# Side-chain swaps in a minibinder for an MmcB family protein

The target was an MmcB family DNA repair protein from Bacteroidota, possibly a single domain of it.

Target sequence: MFETELDMSLKFEQYLKANFGSTFIKECQGLFGVPDFLFYVKQKKETSVIAFELKLKNWQRAAKQAFRYKMFSNTSYVVLPEATVGNALANIELFQKYNIGLAKFDMNGSFAILFKPKPTLPYSEELNKKVLSSVDFSRKRTRNAGVFFD

Starting minibinder: MKEERRKEVKAFIKEFLKNNKGRPFGGSKKPIESMSDKELAQILALLTDEDEDEVLEILREVLRQ

Folding the sequences together gives this model.
């Protein structure tokens, strides 16, 4: 069990680097909150933006924040510890209704998607462009990102 | 809500409605134009982190224009 959100965040950062590469930004500043991680996946002519919100317990607040990130992201995920994800899972219909991803993450670095949202256009093209303009894609590739797609 | 923030929220609502016309919202197939004012205000309040009743008031001002 993670003791703090910082402990969870540090472990999740290590997980992202090890499994997908360094195509993410920590705590990107934005009009609609600051996602813990903002992940980029470049596929041919398009770049997909995935936002992650990590919480130890409060899945409702995490879901609210994750929904706001859809202003600039194609998908958003709530990430909760294995020990606390059960309450969010019991309310999975809310995640389905708002098309918000739900995933669990544990101290062993095990990550699993419990609900995979459908990618959508960001609700603000301008905010999406602002986010994308902050990333240098010339040399970066995301590894093994298929887990987030069909 | 403070006057400056209210102007920001009003501008946000106008832009949001313009840019998302005809698009499904969330996981729904229902376009935002067919949603009730209360449903829209609920979502807009969530996006702006503001009070639903205050957002509903602003939304109805926008819709009357």
């Amino acid at each position: 069990m993670f003791e703090t959100e910082l402990d969870m965040s540090l472990k999740f950062e290590q997980y992202l680097k090890a499994n997908f590469g360094s195509t993410f930004i920590k705590e990107c500043q934005g009009l609609f909150g600051v996602p813990d991680f903002l992940f980029y996946v470049k596929q041919k002519k398009e770049t997909s933006v995935i936002a992650f919100e990590l919480k130890l317990k409060n899945w409702q607040r995490a879901a609210k924040q994750a929904f706001r990130y859809k202003m600039f992201s194609n998908t958003s995920y709530v990430v909760l510890p294995e020990a606390t994800v059960g309450n969010a899972l019991a309310n999975i219909e809310l995640f389905q209704k708002y098309n918000i991803g739900l995933a669990k993450f544990d101290m062993n670095g095990s990550f699993a998607i419990l609900f995979k949202p459908k990618p959508t256009l960001p609700y603000s093209e301008e905010l999406n462009k602002k986010v994308l303009s902050s990333v240098d894609f010339s040399r970066k590739r995301t590894r093994n990102a298929g887990v987030f797609f069909d | 809500m403070k006057e400056e923030r209210r102007k920001e929220v009003k501008a946000f609502i106008k832009e949001f409605l313009k840019n998302n016309k005809g698009r499904p919202f969330g996981g729904s197939k229902k376009p935002i134009e067919s949603m009730s004012d209360k449903e829209l205000a609920q979502i807009l309040a969530l996006l702006t982190d503001e009070d639903e009743d205050e957002v509903l008031e602003i939304l109805r001002e926008v819709l009357r224009q």

All structures and binding effects described here were computed, and only experiments could confirm them.

## Phe12Leu + Leu47Lys

This variant was predicted to bind far worse than the starting design, which remained the incumbent. Binder Phe12, in helix 1, had rested on target Phe32 and Met71, and binder Leu47, in helix 2, on target Phe67 and Met71. No reliable complex emerged. Shrinking one hydrophobic side chain and charging the other probably undermined this nonpolar patch.

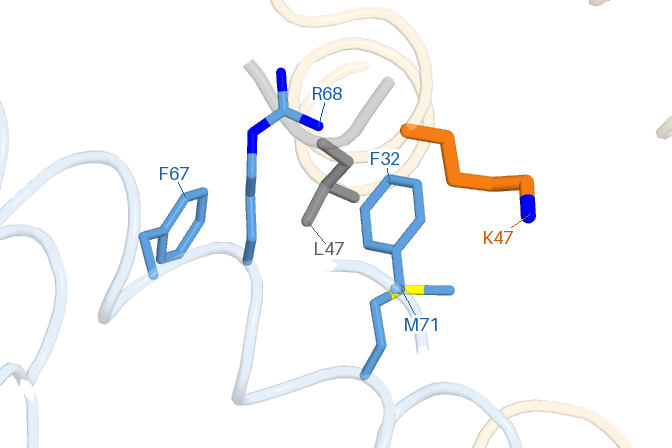
Leu47Lys near target Phe32, Phe67, Arg68 and Met71, with the old side chain gray, the new one orange and target residues blue. Here and below, any dashes link polar atoms that lie close in one sampled model; the description keeps to bonds found in a majority of the models.

## Ser28Gly + Leu46Ile

Predicted binding improved, and both swaps were kept. In binder helix 2, Leu46 had contacted target Lys64, Phe67 and Arg68, whereas Ile46 lay against Phe67 and Tyr98. Its branched shape may suit that aromatic pair. The loop swap at 28 gave up only a faint contact with target Lys97, though its contribution could not be separated.

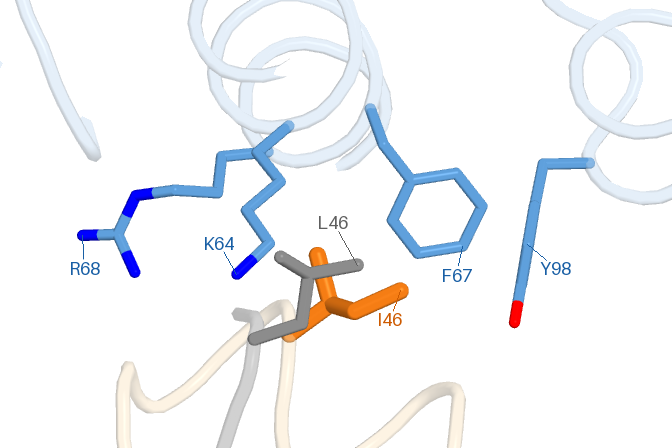
Leu46Ile with target Lys64, Phe67, Arg68 and Tyr98.

## Asn20Arg + Phe25Ile

The pair was predicted to bind worse and was dropped. Asn20, in binder helix 1, had hydrogen-bonded to the backbone of target Tyr123, while arginine found no lasting partner. In the loop, Ile25 retained contact with Tyr123 and added target Phe67 and Tyr98, apparently without making up for the loss.

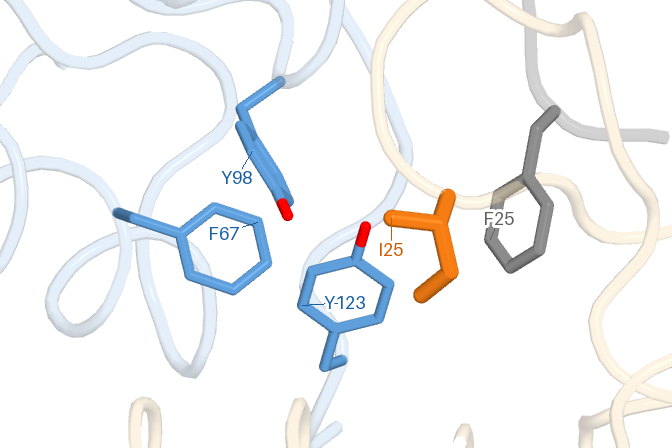
Phe25Ile near target Phe67, Tyr98 and Tyr123, with the old binder overlaid on the new pose.

## Phe12Met + Ile46Val

Predicted binding was reduced, so the incumbent stood. Binder Met12 held on to target Phe32 but lost Met71, and the shorter Val46 touched target Lys64 and Phe67 but no longer Tyr98. Thinner hydrophobic coverage plausibly outweighed a new salt bridge between binder Asp49 and target Arg68.

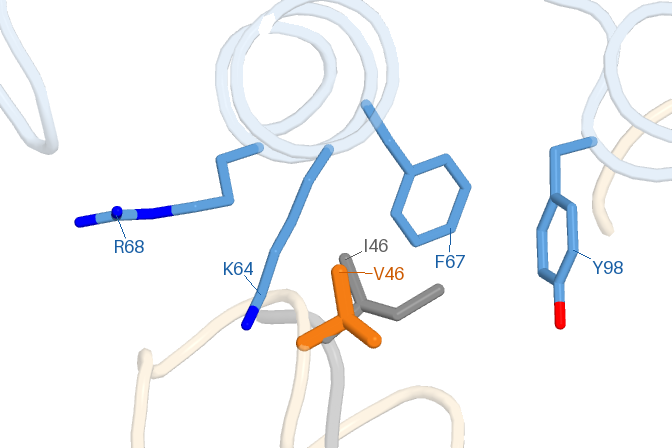
Ile46Val with target Lys64, Phe67, Arg68 and Tyr98.

## Asp49Glu

This single swap was predicted to bind better and became the incumbent. Binder Asp49, in the loop after helix 2, had only grazed target Arg68. Glutamate lay along that arginine and formed a salt bridge, suggesting that one extra methylene placed the charge more favorably.

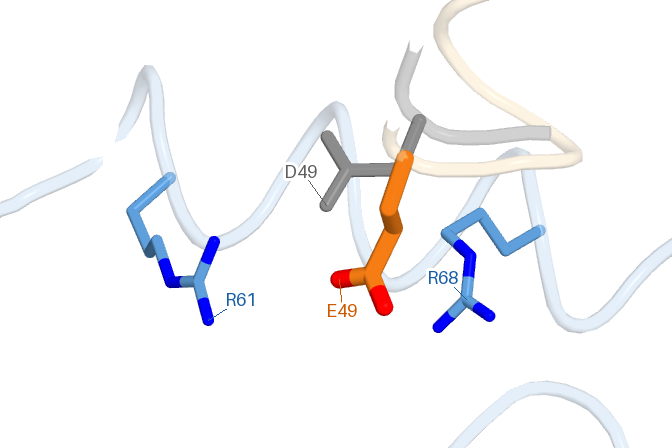
Asp49Glu with target Arg61 and Arg68.

## Phe25Gln + Glu33Lys

Predicted binding improved again, and these loop swaps were carried forward. Binder Phe25 had leaned on target Phe67 and Tyr98. Gln25 instead met target Thr120 and Leu121, hydrogen-bonding to the latter's backbone, while the backbones of binder Gly26 and Gly27 bonded to target Tyr123. A polar side chain may have seated the loop better, although position 33, which had no stable target contact either way, could also have contributed.

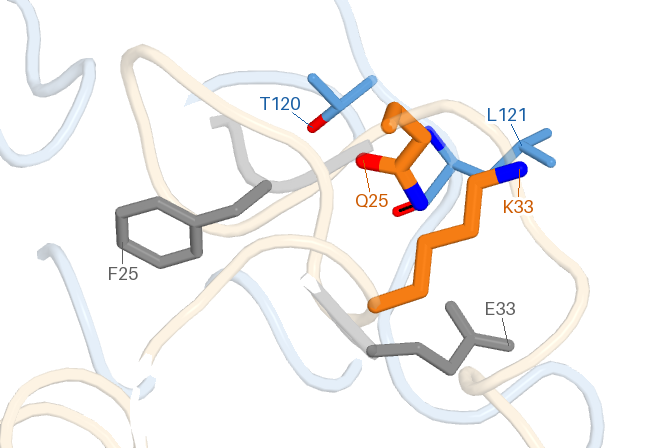
Phe25Gln + Glu33Lys with target Thr120 and Leu121, the old binder overlaid on the new pose.

## Gly27Ser + Gly28Ser + Ile46Leu + Glu49Asp

This variant was predicted to bind much worse and was discarded. Binder Leu46 still covered target Phe67 and Tyr98, and Asp49 paired with target Lys64 and Arg68. However, the binder loop lost its backbone hydrogen bonds from positions 26 and 27 to target Tyr123, and Ser27 met target Lys118 instead. The serines may have disfavored a conformation open to glycine, but the variant also reversed earlier gains.

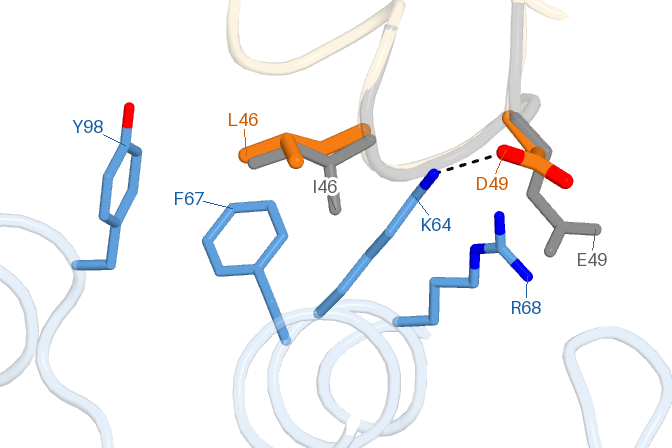
Ile46Leu + Glu49Asp with target Lys64, Phe67, Arg68 and Tyr98.

## Asn19Glu

Predicted binding was essentially unchanged, and the swap was not kept. Asn19, in binder helix 1, had merely brushed target Tyr123. Glutamate reached target Ser124 and hydrogen-bonded to the backbone of Glu125, but repulsion from that residue's carboxylate may have cancelled the benefit.

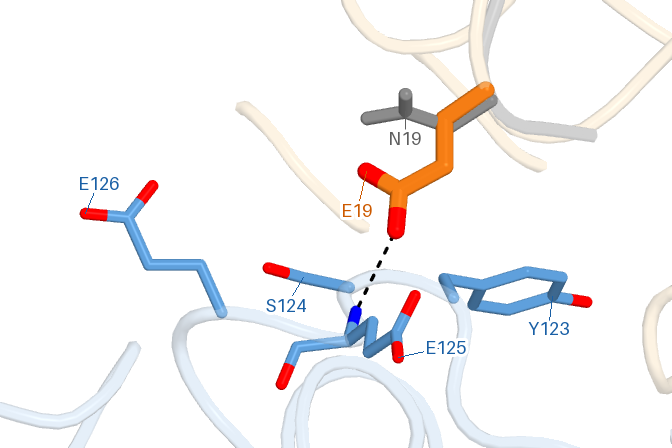
Asn19Glu with target Tyr123, Ser124, Glu125 and Glu126.

## Asn19Glu + Gly22His + Arg23Lys + Gln42Glu

Together these swaps were predicted to bind better, giving a new incumbent. In binder helix 2, Gln42 had scarcely reached target Lys97 and Tyr98, whereas Glu42 made a salt bridge to the lysine and a hydrogen bond to the tyrosine. That is a plausible, though untested, source of the gain. Binder Glu19 again bonded to the target Glu125 backbone. In the loop, Lys23 preserved arginine's contacts with target Leu121 and Pro122, and His22 had no steady partner.

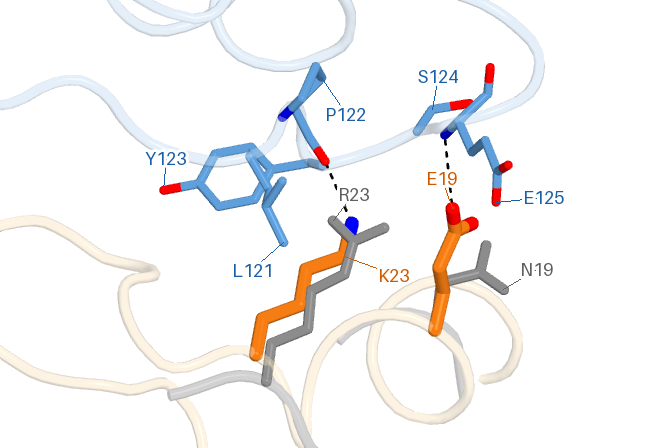
Arg23Lys + Asn19Glu beside target Leu121 through Glu125.

## Glu19Phe + Lys23Val + Pro24Asp + Glu42Tyr

Predicted binding was greatly reduced, leaving the incumbent in place. The pose shifted, and binder loop residue Asp24 gained a salt bridge to target Lys70 and hydrogen bonds to Asn99 and Thr120. Meanwhile, binder Phe19 and Val23 lost the bonds to the target Glu125 and Pro122 backbones, and Tyr42 lost the charge pairing with target Lys97. The new polar contacts seemingly could not replace the old.

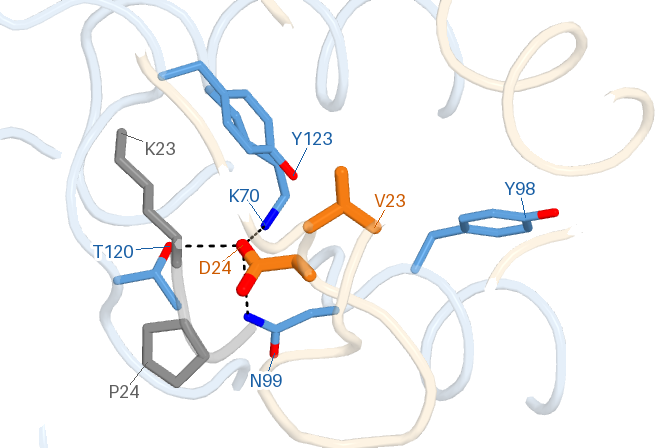
Pro24Asp + Lys23Val near target Lys70, Asn99, Thr120 and Tyr123, with the old binder overlaid on the new pose.

## Gly27Val + Pro31Lys

This variant was predicted to bind far worse, with no dependable pose, and was set aside. Binder Gly27 had made only glancing contacts, including one with target Tyr123, and Pro31 had none that persisted. Lost contacts therefore explain little, and the pair may instead have disturbed the loop's shape.

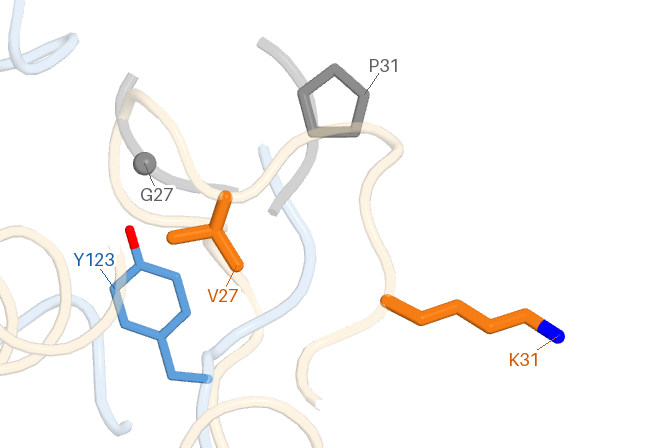
Gly27Val + Pro31Lys near target Tyr123, with the variant overlaid on the earlier design's pose.

## Glu19Ser + Asn20Gln + Ile43Val + Ile46Val

Predicted binding was sharply reduced, and the incumbent held. In binder helix 2, both valines still touched target Phe67 but fell short of Tyr98, which the isoleucines had covered. In helix 1, Ser19 lost the bond to target Glu125, and Gln20 kept the backbone hydrogen bond to target Tyr123 without nestling against it. Looser packing in both regions was a likely cause.

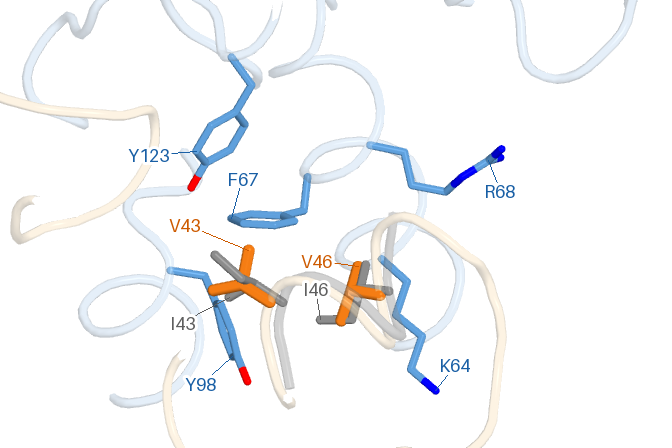
Ile46Val + Ile43Val with target Lys64, Phe67, Arg68, Tyr98 and Tyr123.

## Asn20Val + Glu49Trp

The pair was predicted to bind much worse and was rejected. Binder Val20 had no side-chain group to hydrogen-bond with the target Tyr123 backbone. Binder Trp49 spread over target Arg61, Lys64 and Arg68 but forfeited the salt bridge. Broader contact appeared a poor substitute for these polar interactions.

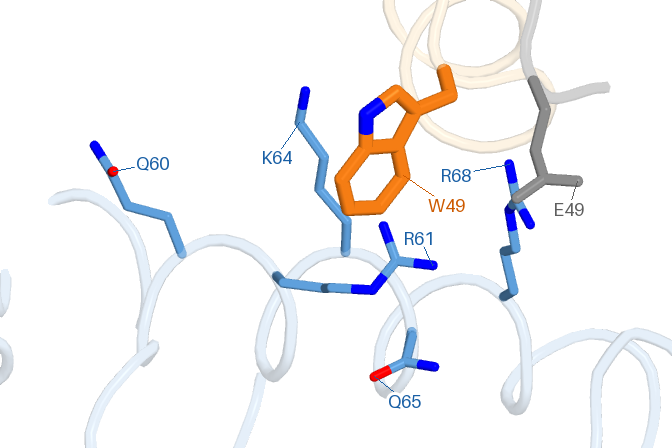
Glu49Trp with target Arg61, Lys64 and Arg68.

## Asn20Leu

This swap alone greatly reduced predicted binding and was not kept. Leucine resembles asparagine in size but lacks its amide, and it hardly touched target Tyr123. Binder Gly26 also lost its bond to Tyr123, and Lys23 its packing on target Leu121. Asn20 thus appeared to hold the neighboring binder loop in register as well as making its own hydrogen bond.

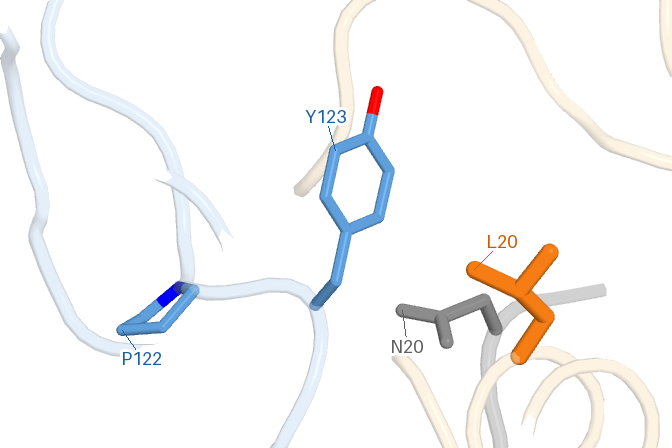
Asn20Leu with target Pro122 and Tyr123.

## Gly27Val + Lys29Gly

Predicted binding stayed about the same, so the incumbent was retained. In the binder loop, Val27 settled against target Lys97 and Tyr98, and Gly28 formed a backbone hydrogen bond with Lys97. In exchange, binder position 29 lost target Gln96 and Lys97, and Gly26 lost its bond to target Tyr123. Valine at 27 was therefore tolerable here, suggesting that the earlier collapse involved Pro31Lys or that Gly29 supplied compensating flexibility.

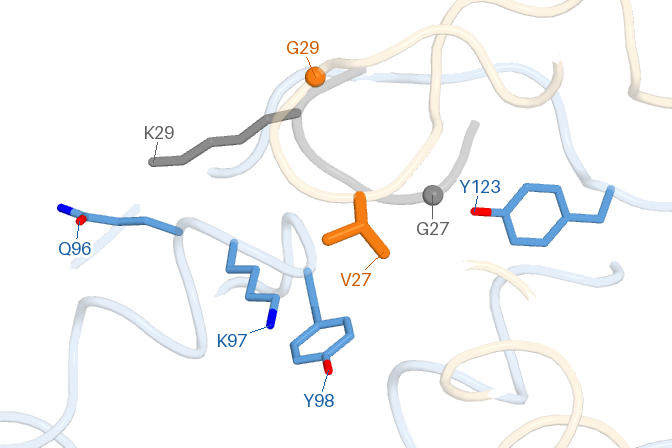
Gly27Val + Lys29Gly with target Gln96, Lys97, Tyr98 and Tyr123.

## Glu19Arg + Asn20Trp + Gly27Asp + Glu42Val

This variant was predicted to bind far worse and was dropped. Binder Arg19 and Asp27 formed salt bridges with target Glu125 and Lys70, respectively. Yet binder Trp20 lay on target Leu121 and Tyr123 without asparagine's hydrogen bond, and Val42 gave up the polar links to target Lys97 and Tyr98. Those losses probably outweighed the new charge pairs.

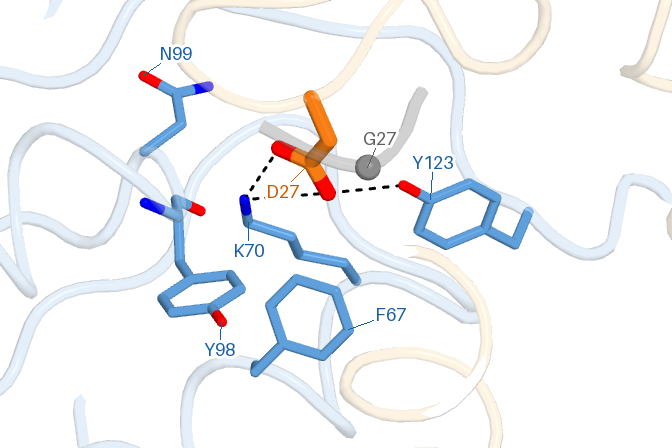
Gly27Asp with target Phe67, Lys70 and Tyr123.

## Glu19Tyr + Asn20Asp + Glu42Lys + Leu47Asp

Predicted binding was severely reduced, no credible complex emerged, and the incumbent stayed. On the earlier pose, binder Asp47 would put a charge against target Phe67, Met71 and Tyr123, and Lys42 would face the like-charged target Lys97. The swaps at 19 and 20 also altered the binder's partners for the target backbone. Any of these could have contributed.

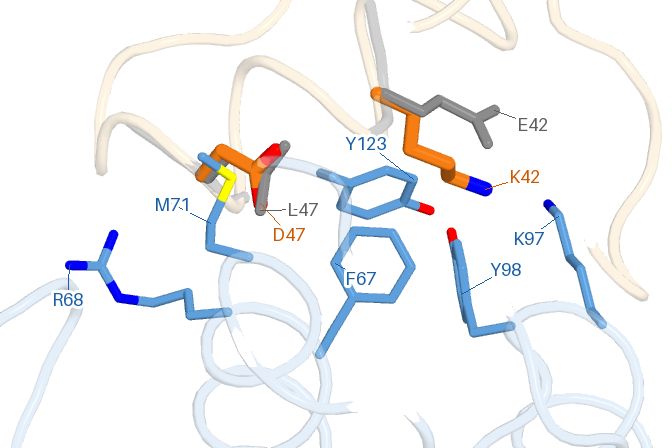
Leu47Asp + Glu42Lys near target Phe67, Met71, Lys97 and Tyr98, with the variant overlaid on the earlier design's pose.

## The final design and the target's preferences

The best design arose from Asn19Glu + Gly22His + Arg23Lys + Gln42Glu and also carried Phe25Gln, Ser28Gly, Glu33Lys, Leu46Ile and Asp49Glu. It was predicted to bind far better than the start, with a confidently modelled interface.

Final minibinder: MKEERRKEVKAFIKEFLKENKHKPQGGGKKPIKSMSDKELAEILAILTEEDEDEVLEILREVLRQ

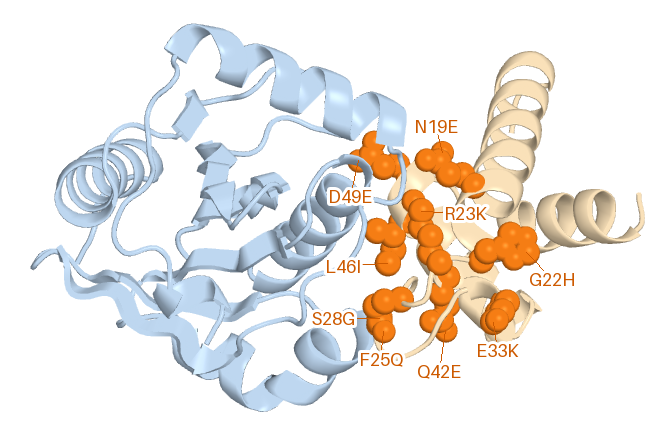
The final complex, with the target pale blue, the binder pale orange and side chains changed from the start as orange spheres.

The predictions favored a hydrophobic center, with binder Phe12 on target Phe32 and Met71, Phe16 on Tyr123, Ile43 and Ile46 on Phe67 and Tyr98, and Leu47 on Phe67, Met71 and Tyr123. Around it, they favored glutamates at binder positions 42 and 49, facing target Lys97 and Arg68. The target loop from Thr120 to Tyr123 was best served by polar binder residues, with Asn20 the clearest case, accompanied by Lys23, Gln25 and the backbone of Gly26.

The predictions argued against replacing binder Asn20, since every variant that did so fared worse. They also disfavored a charge at 47, smaller side chains at 12, 43 and 46, and loss of the acids at 42 and 49, although that evidence came from combined swaps. New salt bridges elsewhere did not rescue predicted binding once these contacts were gone.